A nanobody against a fimbrial adhesion domain

The starting design is a nanobody that sits across several loops and neighboring strands of its target, a fimbrial-type adhesion domain-containing protein. All structures and binding effects here are computed, not measured, and may be mistaken.

Target sequence: MKIRHKKLLILTLLCWNVFSADSVTMGVTGNIVASPCIFNGGNSNLDVNLGDIQATNMATPGSSSDPVPFNLLFTNCPAGTRSVTASFIGTPDPLAGPDYYLNSGTATNVAVAMSEAGSGVLKGTGSSITHNIAADRTATLAMQASVKSVSGGATPGSVSAVVVMTLQYN

Starting nanobody: QVQLQESGGGLVQPGGSLRLSCAASGSISSIYTMGWYRQVPGKERELVATILDSGLTKFADSARGRFTISRGNAKNTVYLQMNNLKPEDTAVYYCWSLLLADGPEETWGQGTQVTVSS

Computed backbone of the complex, before any changes:
Amino acid sequence: MKIRHKKLLILTLLCWNVFSADSVTMGVTGNIVASPCIFNGGNSNLDVNLGDIQATNMATPGSSSDPVPFNLLFTNCPAGTRSVTASFIGTPDPLAGPDYYLNSGTATNVAVAMSEAGSGVLKGTGSSITHNIAADRTATLAMQASVKSVSGGATPGSVSAVVVMTLQYN
Amino acid sequence: QVQLQESGGGLVQPGGSLRLSCAASGSISSIYTMGWYRQVPGKERELVATILDSGLTKFADSARGRFTISRGNAKNTVYLQMNNLKPEDTAVYYCWSLLLADGPEETWGQGTQVTVSS
């Protein structure tokens, strides 16, 4: 086997980018302080896959991707607590404004939106959600995530936003 | 905890340049984002520029093409180079940081005045 064929195959593999052109994810990283509930089944991180975002879907100024639903799940909440308030902090996107999070990934001309599912209310940095704790001692915050291009002209690449969540129990 | 100290503000003529500096001290290894806000009296603070610990930078539309932001080698100092300054750039400029360690924490500097007038 000649080395030149292996080098050519390696160059073809180097053009293959895992998740850079065909997939987008948003990570919600919780630094949960003084939380009596179990978050995400004991997993401190929740990754949300926004699916494949093609630049042609985001060419027009003001374009958005289809929202991807996800849940913030709290279990085994202590007796005597009636509600949980989740507060969110992240890096705002300077162009899209404080309702949107800055993309830390490689895609350009995009920002990350996090919102309540159903209502679509944006939950940018400094926002919060209060949710009742059910009789089975759980709370499920139904959320959704999408990608926003205020300027248009989005480029392919990864999408990632770090959002820190803190919890208060009432 | 992080403390932020701005410097480099002042009076400059239109078309001139200024370089703002922000020195961070304390628990600086946990800083995820640093950036600059500005505030005109009677208006809300606006985010002008950000820089992540990865070196990624982003700018407000009003700053794009005229301002640059950089971090020092130890990630404890942030610089805002402001070129081709205009009267509408007159504001108090605030250094800002976001920590991601135990408990999220925003930290603000005391502000430095930038005045652009002939």

Numbering runs sequentially along each chain, not by an antibody scheme. In the binder's CDR1, Tyr32 rests on target Val162 and Thr33 hydrogen-bonds to target Thr91. CDR2 and nearby framework residues meet the target loops around Pro94 and Ser104, while CDR3 covers target Ile89 through Pro92, plus Val162, Val164 and Thr166. Each trial alters the parent sequence, meaning the best design so far, and replacements always refer to the binder.

In the first trial, Tyr32→Thr seems, by prediction, to diminish affinity sharply. Threonine is probably too short to replace the ring that lies against target Val162, although the variant has no reliable pose to confirm this.

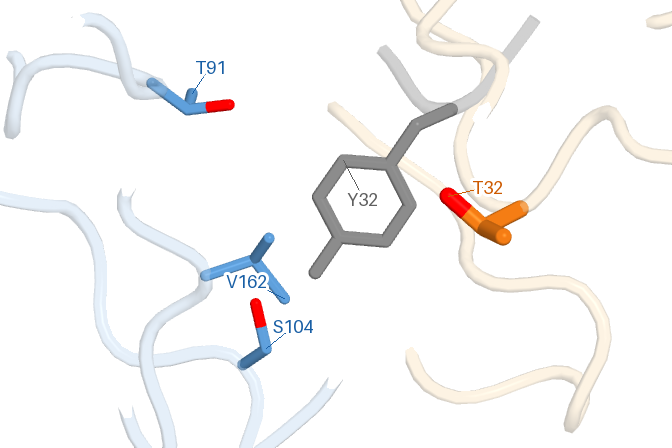
Tyr32→Thr near target Thr91, Ser104 and Val162, with the old side chain gray, the new one orange and target residues blue. Each close-up shows one of several predicted models, with close polar atoms joined by dashes; the text follows the consensus of the predictions, so the two can differ.

The Tyr32→Arg variant's predicted grip on the target is much looser than before. Its placement is again uncertain. Arginine has ample reach, so length alone seems insufficient: a flexible, charged chain is a poor substitute for a ring beside nonpolar target Val162.

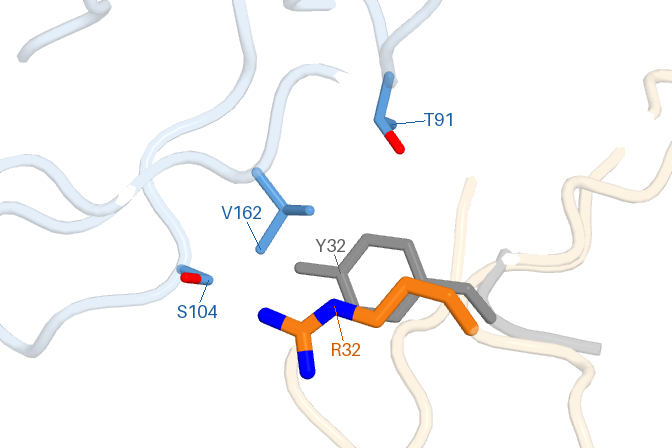
Tyr32→Arg with target Thr91, Ser104 and Val162.

Carrying Leu98→Ser, the binder is predicted to be severely impaired in binding relative to the parent sequence. This CDR3 leucine covers target Ile89 and Gly90. No dependable pose emerges, but a small, polar serine would presumably leave that hydrophobic patch exposed.

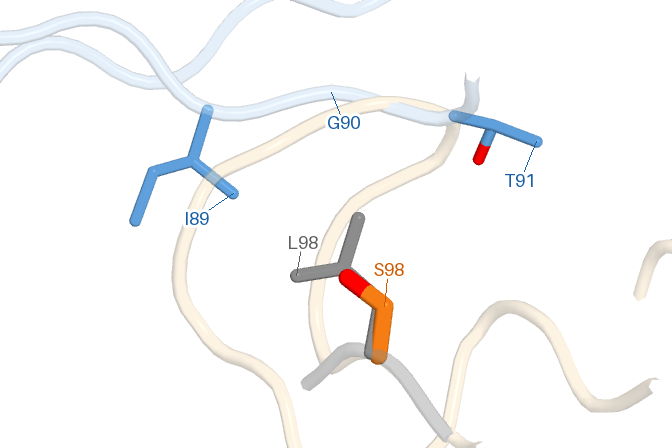
Leu98→Ser laid onto the earlier design's pose, with target Ile89, Gly90 and Thr91.

Relative to the parent sequence, Tyr32→Leu + Leu56→Asn makes the nanobody a far poorer binder in the prediction. The original residues touch target Val162 and Ser104, respectively, and the variant cannot be placed confidently. Keeping position 32 hydrophobic is not enough in this pairing, though either replacement could be responsible.

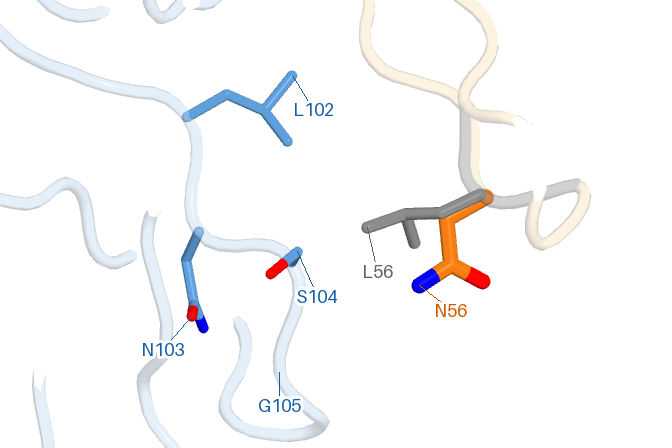
Leu56→Asn laid onto the earlier design's pose, with target Leu102 through Gly105.

Swapping in Leu56→Tyr + Gly103→Arg is expected to leave a much weaker binder. Leu56 in CDR2 leans on target Ser104, whereas Gly103 in CDR3 has no lasting contact. A ring might crowd the target loop, or losing glycine might restrict CDR3, but without a trustworthy pose both remain guesses.

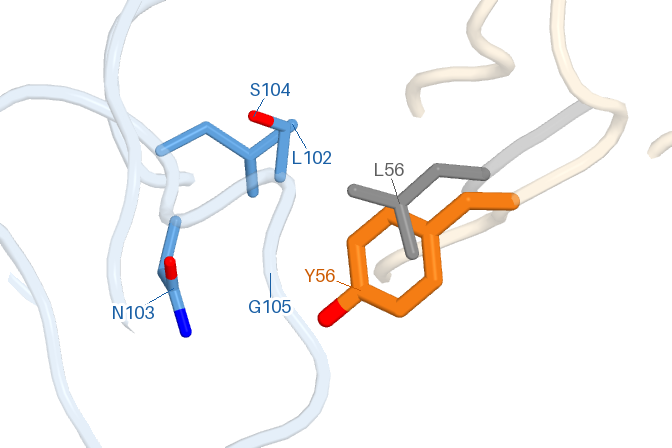
Leu56→Tyr with target Leu102 through Gly105.

Pro104→Val seems, in the model, to diminish affinity. The CDR3 proline meets Ile89, Val164 and Thr166 on the target's strands, while valine keeps only Val164. Binder Trp96 also loses target Pro92, suggesting that proline's rigid ring helps shape the rest of CDR3.

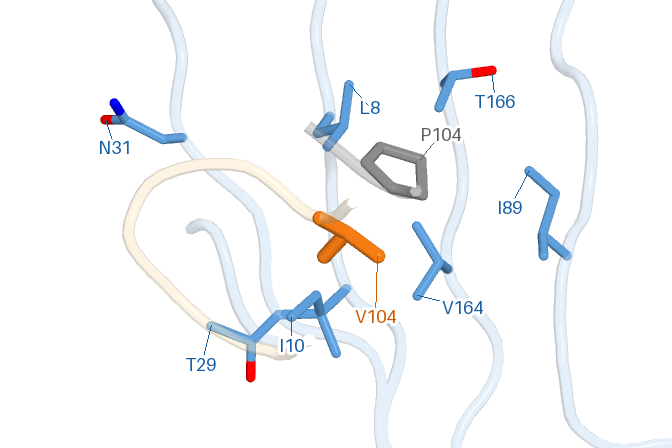
Pro104→Val with nearby target residues including Ile89, Val164 and Thr166.

The Pro104→Leu variant's computed grip is far looser than the parent's, and no convincing pose replaces the old strand contacts. Two hydrophobic substitutes have now fallen short, which points to proline's compact shape or backbone constraint. The starting design is still the parent sequence.

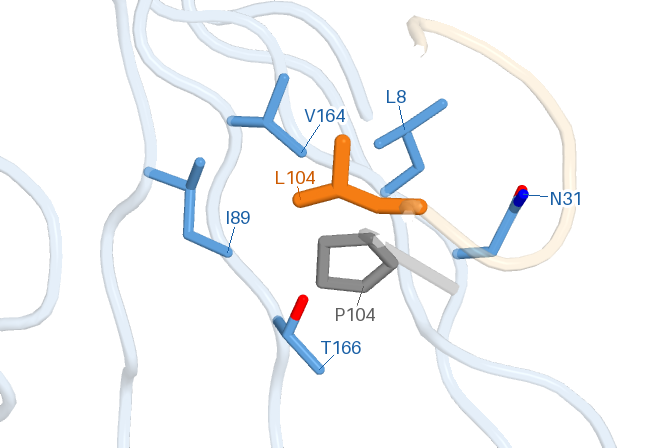
Pro104→Leu with nearby target residues including Ile89, Val164 and Thr166.

Carrying Leu52→Ile + Leu56→Lys, the binder is improved in predicted binding. Ile52 keeps leucine's contacts with target Leu102 and Ser104. Lys56 still touches target Ser104 and adds hydrogen bonds to the backbone of Asn103 and Gly105, while binder Lys58 gains contact with target Asp93. Lysine's long chain and terminal amino group suit a loop with exposed carbonyl oxygens, a plausible source of the gain, though this trial cannot divide the credit. Both replacements enter the parent sequence.

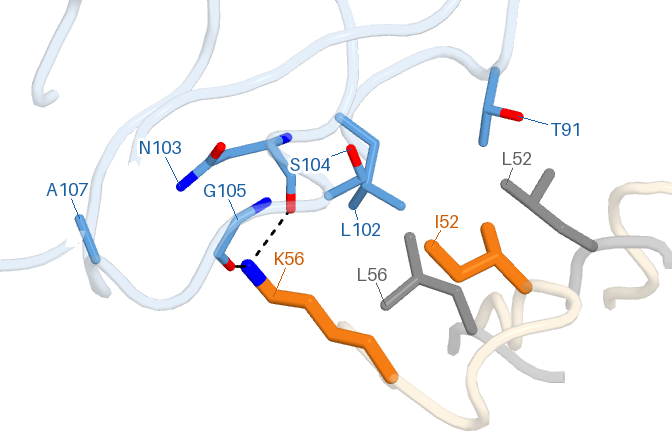
Leu52→Ile + Leu56→Lys with target Thr91, Leu102 through Gly105, and Ala107.

Relative to this new parent, Ala101→Gly makes the nanobody a better binder by prediction. Alanine has no consistent contact here in CDR3, and glycine only grazes target Leu8. That hardly explains the gain, which may come from extra backbone freedom. Gly101 is carried forward.

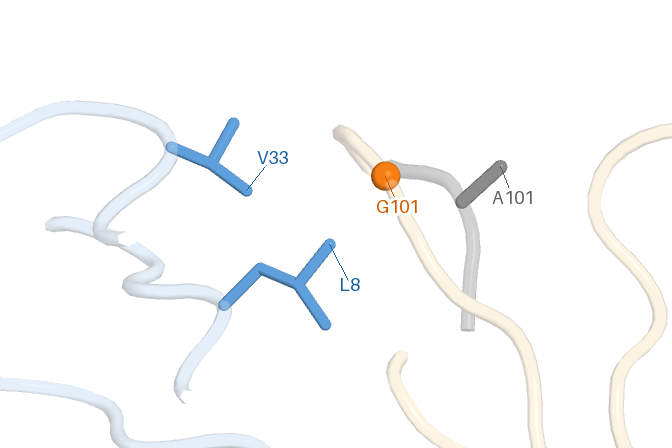
Ala101→Gly with target Leu8 and Val33.

Swapping in Ile52→Leu + Glu105→Leu is expected to leave about as good a binder. Position 52 touches target Leu102 and Ser104 either way. In the current parent, Glu105 of CDR3 lies on target Ile89 and Val164 and hydrogen-bonds to Thr166. Leucine keeps the packing without the bond, and binder Leu98 loses target Ile89. Both positions appear tolerant, unless the effects cancel. The parent sequence stays as it is.

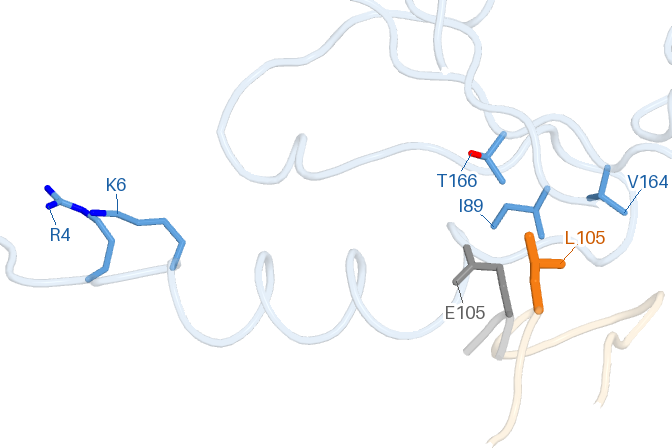
Glu105→Leu with nearby target residues including Ile89, Val164 and Thr166.

Gly103→Asp seems to leave predicted affinity roughly intact. Neither residue holds a steady contact, but the neighbors rearrange. Binder Leu100 and Pro104 gain target Val164, and Pro104 also gains Ile89. Meanwhile, binder Trp96 loses target Thr91, and Glu105 loses Ile89 and its bond to Thr166. These exchanges may balance, and the replacement is not kept.

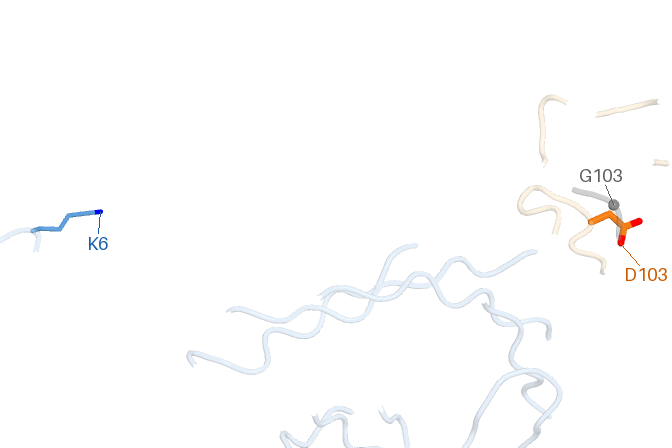
Gly103→Asp with target Lys6.

The Lys56→His variant's modelled grip is much looser than before. In this parent, lysine hydrogen-bonds to the target backbone at Asn103, Gly105 and Ala107. Histidine merely brushes Asn103, and binder Trp96 loses target Thr91. The shorter, mostly uncharged side chain probably cannot serve the same backbone groups. As a single replacement, it shows that position 56 matters in its own right.

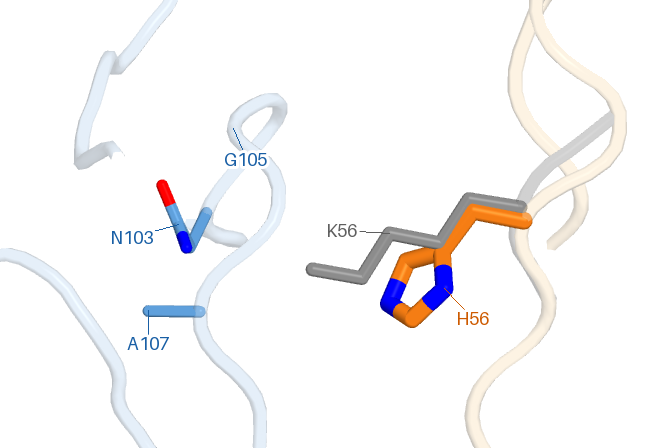
Lys56→His with target Asn103, Gly105 and Ala107.

Carrying Tyr32→Asn + Gly101→Ala, the binder is predicted to be greatly impaired in binding. Position 32 trades packing on target Val162 for a hydrogen bond to Thr91, and position 101 loses its faint contact with target Leu8. The binder shifts, with Trp96 leaving target Thr91, and Leu98 and Glu105 leaving Ile89. The new bond apparently cannot offset these losses. Both replacements may contribute, since one removes the ring and the other undoes an earlier gain.

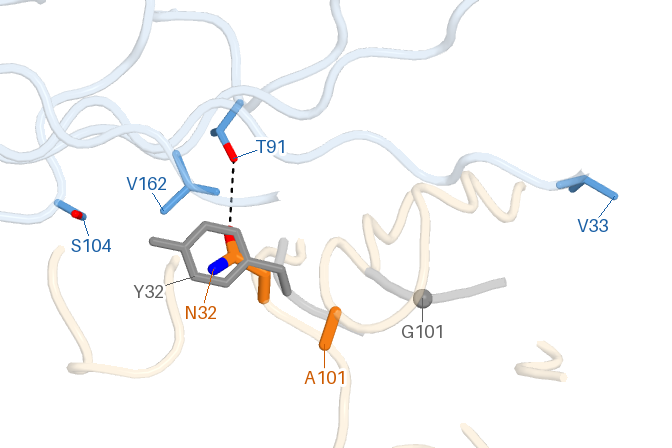
Tyr32→Asn + Gly101→Ala with target Val33, Thr91, Ser104 and Val162.

Relative to the parent sequence, Lys56→Arg + Asp102→Ser makes for a far poorer predicted binder. Yet arginine keeps the backbone bonds to target Asn103, Gly105 and Ala107 and also touches Ser104, while serine in CDR3 gives up only a marginal contact with target Val33. The contacts do not explain so large a drop, and either replacement could be the cause.

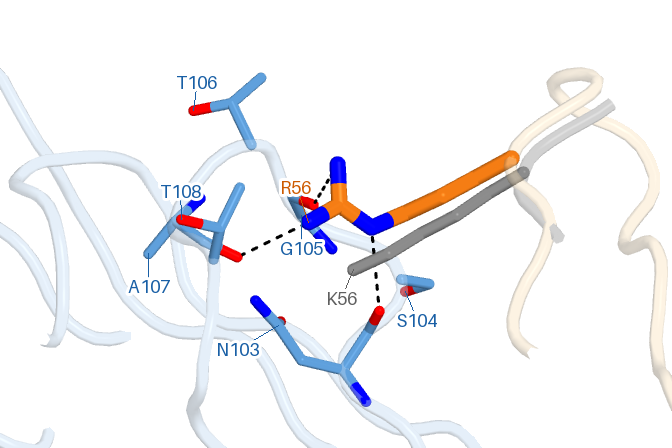
Lys56→Arg with target Asn103 through Thr108.

Swapping in Lys56→Asn + Asp102→Glu is expected to leave a much weaker binder, with no credible pose. Asparagine may be too short to reproduce lysine's backbone bonds. Lengthening the acidic residue beside target Val33 could also matter, even though its charge is preserved.

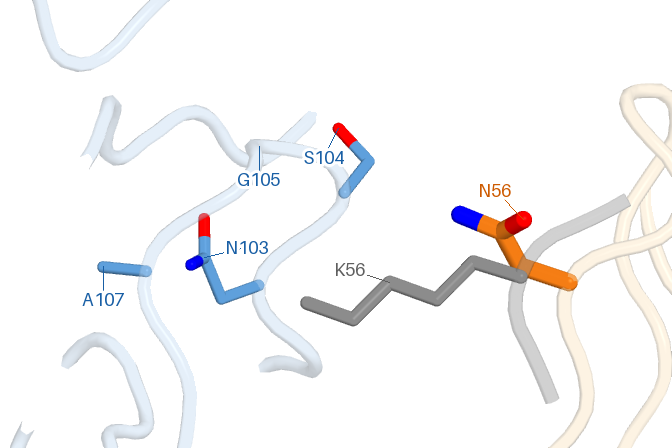
Lys56→Asn with target Asn103, Ser104, Gly105 and Ala107.

The best design overall carries Leu52→Ile + Leu56→Lys + Ala101→Gly. It is predicted to bind far better than the start, and its interface is modelled with confidence.

Final nanobody: QVQLQESGGGLVQPGGSLRLSCAASGSISSIYTMGWYRQVPGKERELVATIIDSGKTKFADSARGRFTISRGNAKNTVYLQMNNLKPEDTAVYYCWSLLLGDGPEETWGQGTQVTVSS

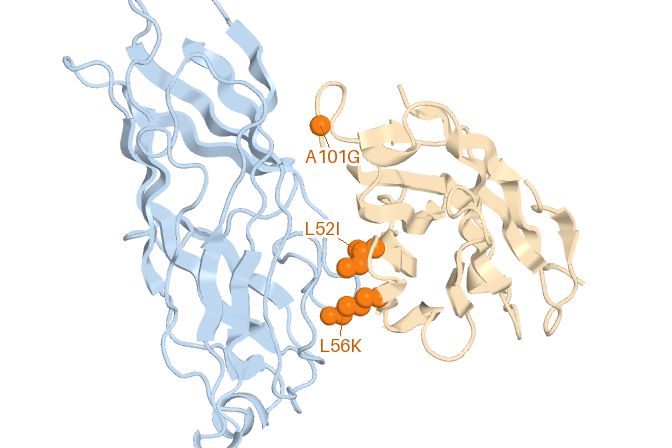
The final complex, with the target pale blue, the binder pale orange and side chains that differ from the start as orange spheres.

Against this target, the predictions favor nonpolar packing combined with well-placed polar contacts. They favor tyrosine at binder position 32 against target Val162, leucine at 98 over target Ile89 and Gly90, and lysine at 56 to bond with the target's Asn103–Ala107 backbone. Isoleucine or leucine at 52 fits target Leu102. Within CDR3, they prefer Gly101 and, as tested in the starting design, Pro104, possibly for loop shape, while positions 103 and 105 allow some variation.

The final model also relies on binder Thr33 and Trp96 at target Thr91, Leu47 at target Pro92 and Pro94, Leu100 at target Val162, and a salt bridge from Lys58 to target Asp93, though none of these was varied. The predictions argue against small polar residues at 32 or 98, arginine at 32, histidine at 56, and valine or leucine at 104. Replacing Asp102 calls for caution, since both variants that do so fare badly, although each also loses Lys56.